# A minibinder against a Bacteroidota peptidase-domain protein

A cysteine on a short helix marks the site, flanked by strands of the target, a peptidase S24/S26A/S26B/S26C domain-containing protein from Bacteroidota. All structures and binding outcomes here are computed predictions, not measurements.

Target: MEIQTKQISNEKLFSCVKQAISEGKCARINVKGISMTPFLIDGRDEVFLDAVNPNEICVGMILFVEINNTYILHRVVYVSDNYVILRGDGNVSQSEKVSFEQIVAKVSAVIRNGKRINYRSYHWQLYALFWPKSHRMRILFLKIFRKLSKIKRIFSGTIA

Starting binder, 88 residues: SAYLIKLVFSKETKAEDVTEEMRQDDVSFALRLGESVGRDTVKELEEEDEDGNEWEFDVDVTYEEEADEDGETKLKTGTAYVLFRKKQ

Computed backbone of the complex, before any changes:
Amino acid sequence: MEIQTKQISNEKLFSCVKQAISEGKCARINVKGISMTPFLIDGRDEVFLDAVNPNEICVGMILFVEINNTYILHRVVYVSDNYVILRGDGNVSQSEKVSFEQIVAKVSAVIRNGKRINYRSYHWQLYALFWPKSHRMRILFLKIFRKLSKIKRIFSGTIA
Amino acid sequence: SAYLIKLVFSKETKAEDVTEEMRQDDVSFALRLGESVGRDTVKELEEEDEDGNEWEFDVDVTYEEEADEDGETKLKTGTAYVLFRKKQ
Repeated sequence: MEIQTKQISNEKLFSCVKQAISEGKCARINVKGISMTPFLIDGRDEVFLDAVNPNEICVGMILFVEINNTYILHRVVYVSDNYVILRGDGNVSQSEKVSFEQIVAKVSAVIRNGKRINYRSYHWQLYALFWPKSHRMRILFLKIFRKLSKIKRIFSGTIA
Repeated sequence: SAYLIKLVFSKETKAEDVTEEMRQDDVSFALRLGESVGRDTVKELEEEDEDGNEWEFDVDVTYEEEADEDGETKLKTGTAYVLFRKKQ
């Protein structure tokens, strides 16, 4: 018998995440899409989704939110008293304004190669600080990232 | 053909707070959610089946604990595997 992995529908996935949060569990989901590149890569990374209190939300966190019967996983770039602005790291200019009631969960950790990267870690916070605020700089950094995948490096660990 | 859906839920908990009752709750949650996904997905598979085949599903749950380096917390992970296959 041949078995194929099936992805659940986005609607059912979001329902499962909400139910897990309501019962004090964390959901662990695979990263999908390219909007959070280079920080989150489809096929490499998983994320832990955990409950979030509005008063702990700050710039640099990644939130799982509901917009118009769809769901997105994007970074907080601005916080006000009654809304936040989100943007995917790989989005040049697109952003989303969301109210606190649209927020389903925070990303509490990223799992990459068996290691957990906590959202309060220096690695996470330094990336969030350095990732450029302007769309022109984001274009430049994304182009550099793609070119670096093809360049021979003098770093240790050169492939034999 | 057959299909598999994998649902994973994890929670860090103080090691001293992890009880058998809490473990059973994690397993029961994974099972309940797997059953819900199974029922909804079977409806989708039967609606999309051009040959009119009936589908069935089974849920299998696994549970793991991993202590941190200090032994102060445990990462509890419940996994539901939902397997779908055509009847007959």

Each step modifies the reference, the best design so far. Replaced residues belong to the binder, and the residues they contact belong to the target.

## The binder helix

Step 1 makes V37K, where valine rests against the target's Ile8 and Lys12. Calculations indicate that it strongly disfavors complex formation. No reliable pose emerges, perhaps because a hydrophobic contact gives way to a positive charge beside Lys12.

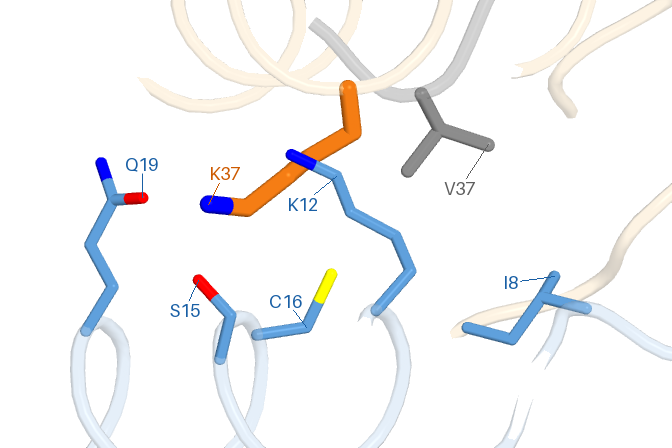
V37K overlaid on the reference pose, with the old side chain gray, the new one orange, and target Ile8, Lys12 and Cys16 blue. Here and below, any dashes link polar atoms that lie close in one sampled model; the text counts only contacts that most of the models share.

Step 2 combines L7V and R32P. Leu7 grazes target Ile8, and Arg32 forms a salt bridge with Glu23. The binder is predicted to hold on more loosely than the reference. Neither new residue keeps a steady contact, and binder Phe9 leaves target Ala20 and Ala27. Proline removes the charge and may distort the helix, although L7V could contribute.

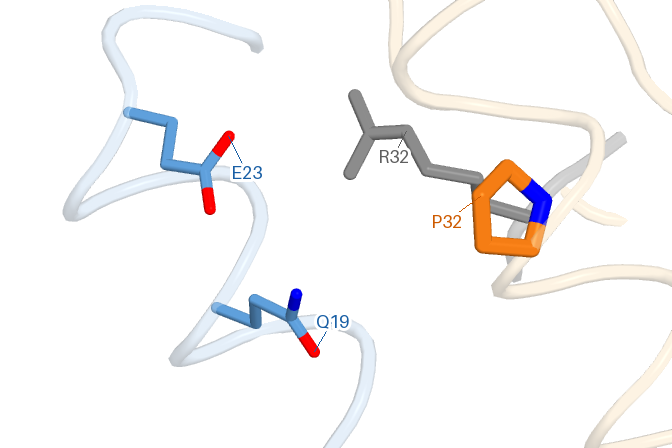
R32P with target Gln19 and Glu23.

Step 3 pairs L33F with S36P. Leu33 lies against target Cys16 and Gln19, while Ser36 hydrogen-bonds to Lys12. With these replacements, the reference is expected to remain much the better binder. The variant cannot be placed with confidence; a helix-breaking proline, a bulkier ring or both could be responsible.

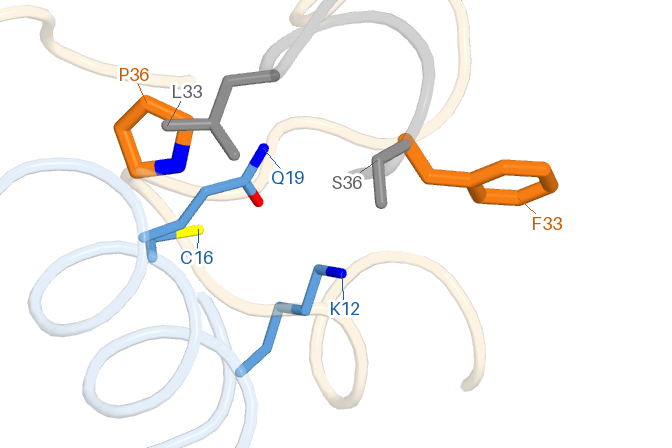
L33F and S36P overlaid on the reference pose, with target Lys12, Cys16 and Gln19.

## The first strand and neighboring helix positions

Step 4 makes I5Y, where isoleucine contacts target Lys6 and Ile8. This leaves predicted binding essentially unchanged, and the reference stands. Tyrosine keeps both partners, suggesting room for a ring.

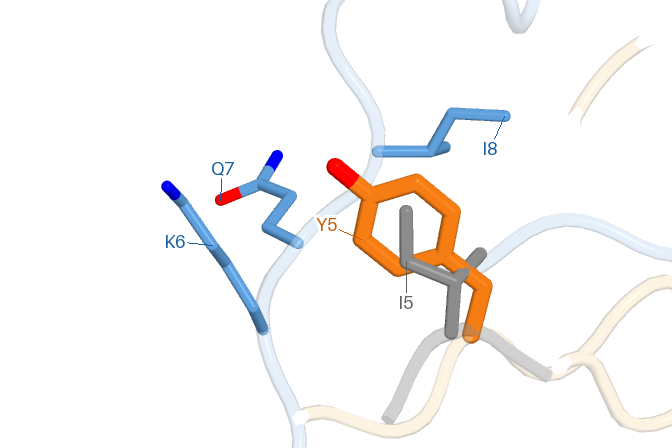
I5Y with target Lys6, Gln7 and Ile8.

Step 5 combines A2K and F9Y. Ala2 touches target Met1 and Ile3 and makes backbone hydrogen bonds with Glu2 and Gln4; Phe9 sits on Ala20 and Ala27. The computed effect on binding is a reduction. The new lysine loses Met1 and the bond to Glu2, while tyrosine keeps both alanines. A looser strand end or a hydroxyl in nonpolar surroundings might explain the decline.

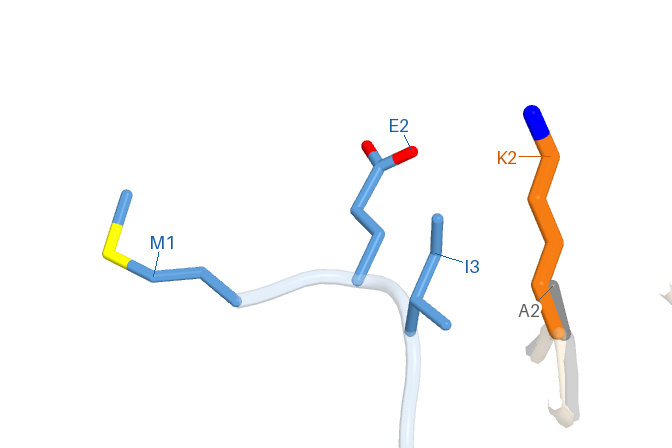
A2K with target Met1, Glu2 and Ile3.

Step 6 introduces Y3N and F9I. Tyr3 lies along target Gln4 and Lys6, and Phe9 covers the two alanines. Here, modelled binding gets worse. Asparagine retains only Lys6, and isoleucine touches Lys25 instead of the alanines. Each smaller side chain gives up packing, so either may be the cause.

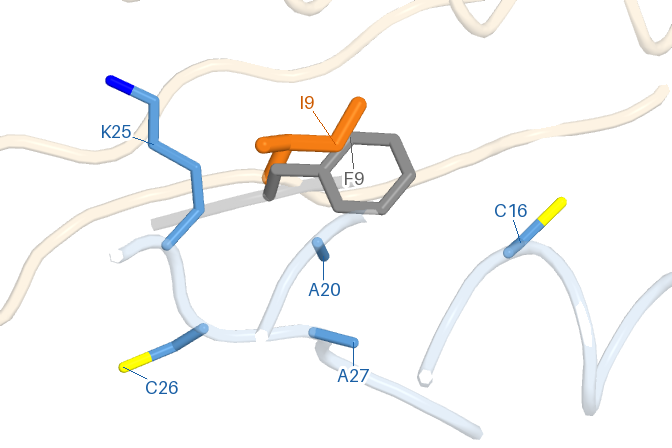
F9I with target Ala20, Lys25 and Ala27.

Step 7 pairs A2H, at the strand end beside target Met1 and Ile3, with D25W, where aspartate forms a salt bridge with Lys25. Calculations indicate that the pair strongly disfavors association. No dependable pose results. Trading a charge pair for a bulky ring is a plausible cause, but the histidine cannot be excluded.

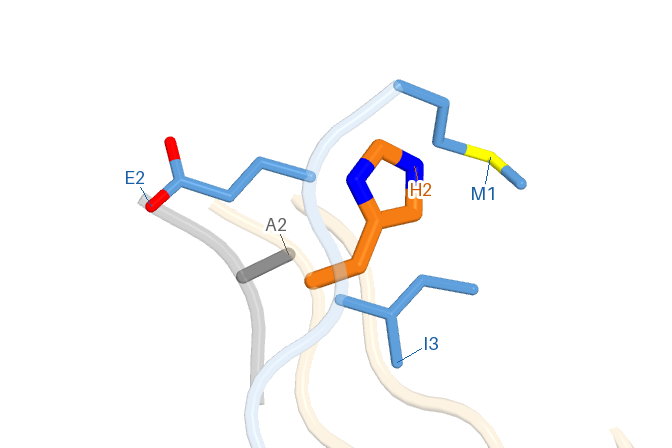
A2H with target Met1, Glu2 and Ile3.

Step 8 makes A2E alone, replacing the alanine that touches target Met1 and Ile3 and pairs with Glu2 and Gln4. The binder is predicted to hold on about as tightly as the reference, which is retained. Glutamate keeps these contacts except the bond to Glu2. That bond thus seems dispensable, and its loss alone is unlikely to explain step 5.

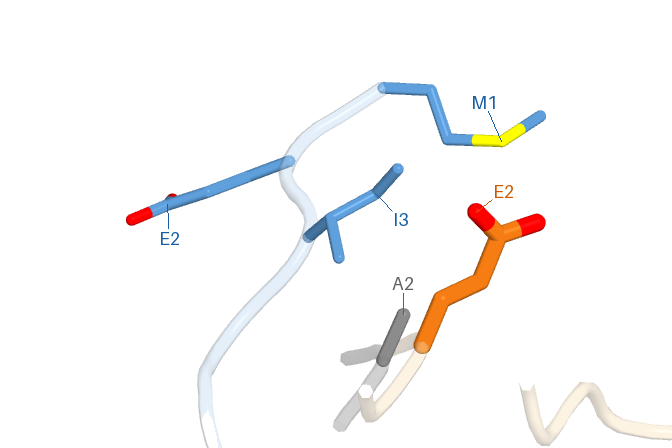
A2E with target Met1, Glu2 and Ile3.

## The helix-to-helix face

Step 9 makes V37E, again replacing the valine against target Ile8 and Lys12. The reference is expected to stay the better binder. Glutamate loses Ile8 and only brushes Lys12, despite their opposite charges. Since both charges fare poorly here, the position probably needs nonpolar packing.

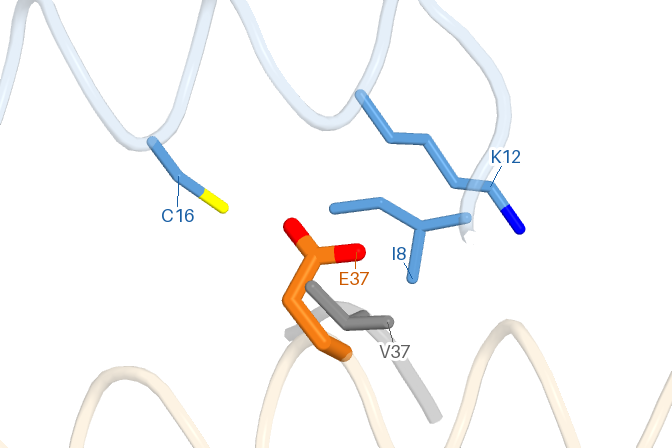
V37E with target Ile8, Lys12 and Cys16.

Step 10 combines F29L and L33F. Phe29 spans target Gln19, Ala20, Glu23 and Lys25, and Leu33 meets Cys16 and Gln19. The pair greatly weakens predicted binding. Leucine at 29 reaches only Ala20 and Lys25, Phe33 adds Ala20, and binder Asp25 loses its salt bridge. A ring at 33 apparently cannot substitute for one at 29, and may itself be unfavorable.

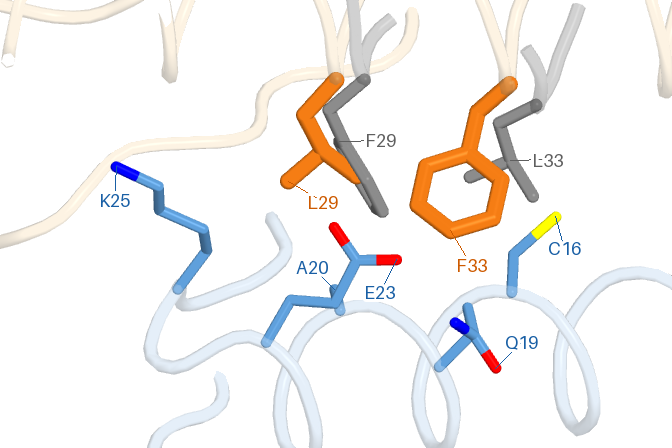
F29L and L33F with target Cys16, Gln19, Ala20, Glu23 and Lys25.

Step 11 pairs F29A with S36K, replacing that same broadly packed ring and the serine bonded to target Lys12. The computed effect on binding is a large reduction. Alanine touches only Lys25, the new lysine merely skims Ser15 and Gln19, and binder Leu33 shifts from Cys16 to Ala20. Lost packing and the lost hydrogen bond may both matter.

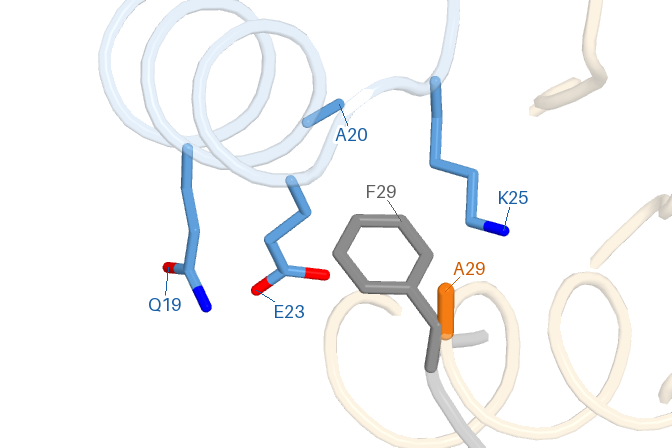
F29A with target Gln19, Ala20, Glu23 and Lys25.

## An outlying loop and the first strand

Step 12 makes E72K, at a loop glutamate with no steady target contact. Modelled binding gets better, and this variant becomes the reference. Lysine makes no steady contact either, so the contacts do not explain the gain.

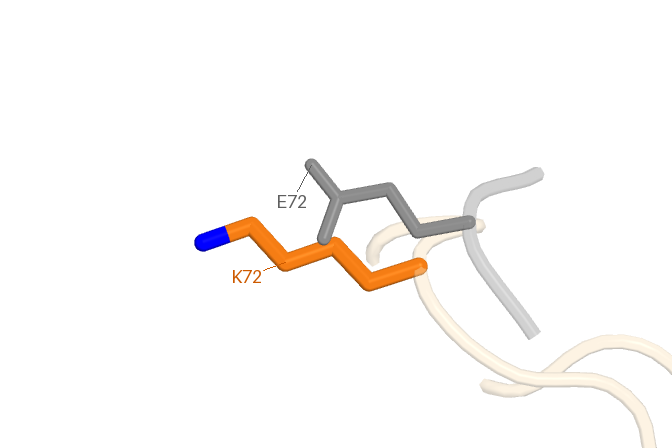
E72K, with no target residue near enough to draw.

Step 13 adds Y3V and F9W. Tyr3 contacts target Gln4 and Lys6, and in the current reference Phe9 contacts Cys16, Ala20 and Ala27. Calculations indicate that these replacements strongly disfavor binding. No convincing pose is found. Tryptophan may overfill the space while valine covers less of the target strand, but their effects cannot be separated.

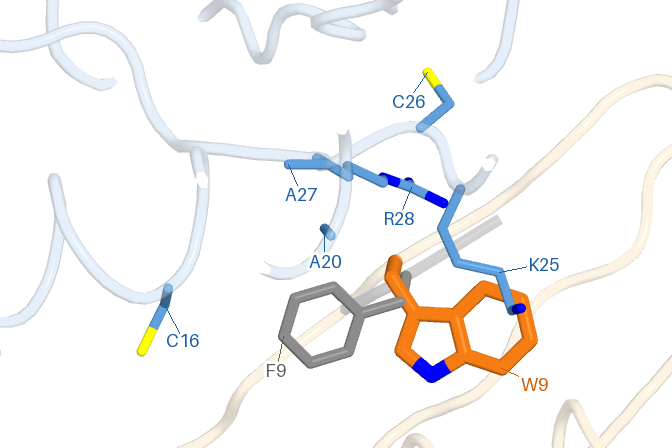
F9W with target Cys16, Ala20 and Ala27.

## The middle of the helix and the binder's tail

Step 14 combines L33Q and K86P. Leu33 touches target Cys16 and Gln19, whereas Lys86, in the third strand, has no steady partner. The binder is predicted to hold on more tightly, and both replacements join E72K in the new reference. Gln33 keeps only Gln19, and Pro86 stays clear of the target. Glutamine may suit its polar neighbor, or proline may stiffen the tail, but the contacts establish neither explanation.

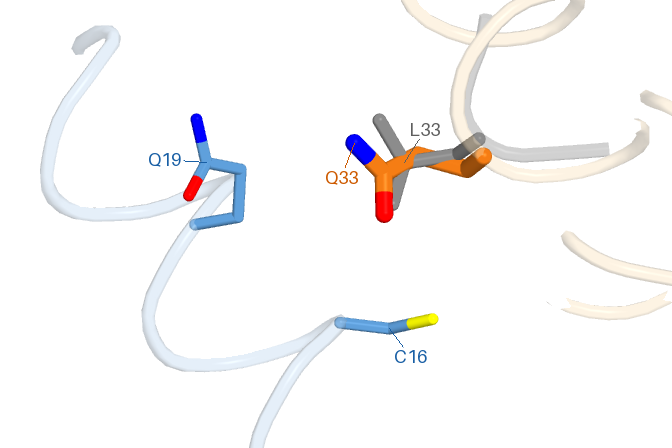
L33Q with target Cys16 and Gln19.

Step 15 makes F29A alone, at the ring spanning target Gln19, Ala20, Glu23 and Lys25. The reference is expected to remain by far the better binder. The variant has no reliable pose. Losing this ring is therefore costly by itself, probably because a methyl group cannot cover the same surface, consistent with steps 10 and 11.

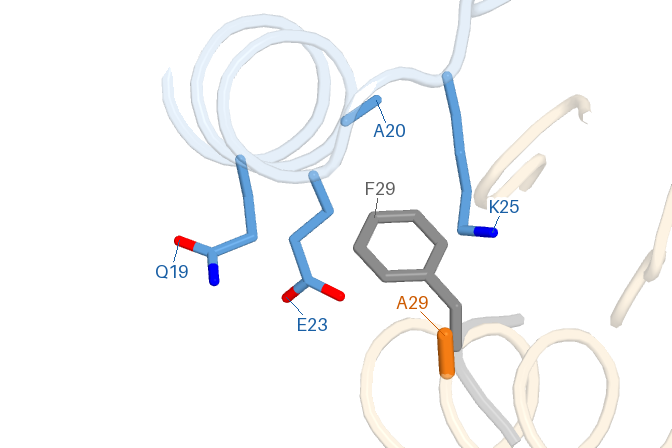
F29A overlaid on the reference pose, with target Gln19, Ala20, Glu23 and Lys25.

## The whole interface

The best design carries L33Q, E72K and K86P. Its interface is confidently modelled, and it is predicted to bind far better than the starting design.

Final binder: SAYLIKLVFSKETKAEDVTEEMRQDDVSFALRQGESVGRDTVKELEEEDEDGNEWEFDVDVTYEEEADEDGKTKLKTGTAYVLFRPKQ

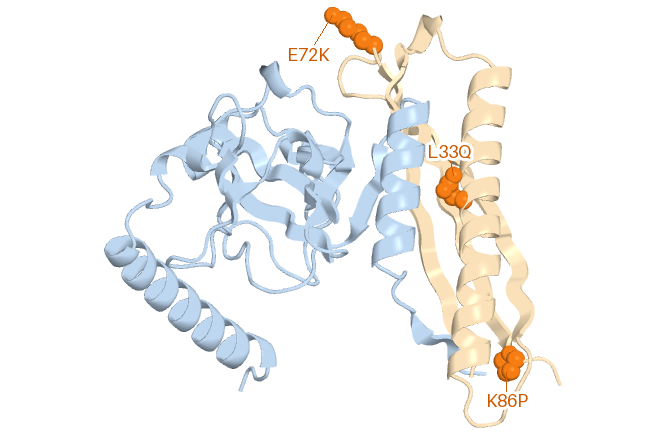
The final complex, with the target pale blue, the binder pale orange and replaced side chains as orange spheres.

The predictions favor a binder strand that pairs through its backbone with target Glu2, Gln4, Lys6, Cys26 and Arg28, alongside a helix lying against the target's helix. The clearest side-chain preferences are a broad aromatic ring at binder position 29 and a nonpolar residue such as valine at 37, against target Ile8 and Lys12. Binder Phe9, over target Cys16, Ala20 and Ala27, and Tyr3 also appear worth keeping, although they were only changed in pairs.

Around this core, the favored design sets binder Asp25 and Asp26 against target Lys25, Arg32 against Glu23, Ser36 and Asp40 against Lys12, and Glu12 against Arg116. Binder position 2 tolerates glutamate, 5 tyrosine, and 33 glutamine. The predictions argue against shrinking residue 29 or charging residue 37 and, less directly, against proline within the helix or phenylalanine at 33.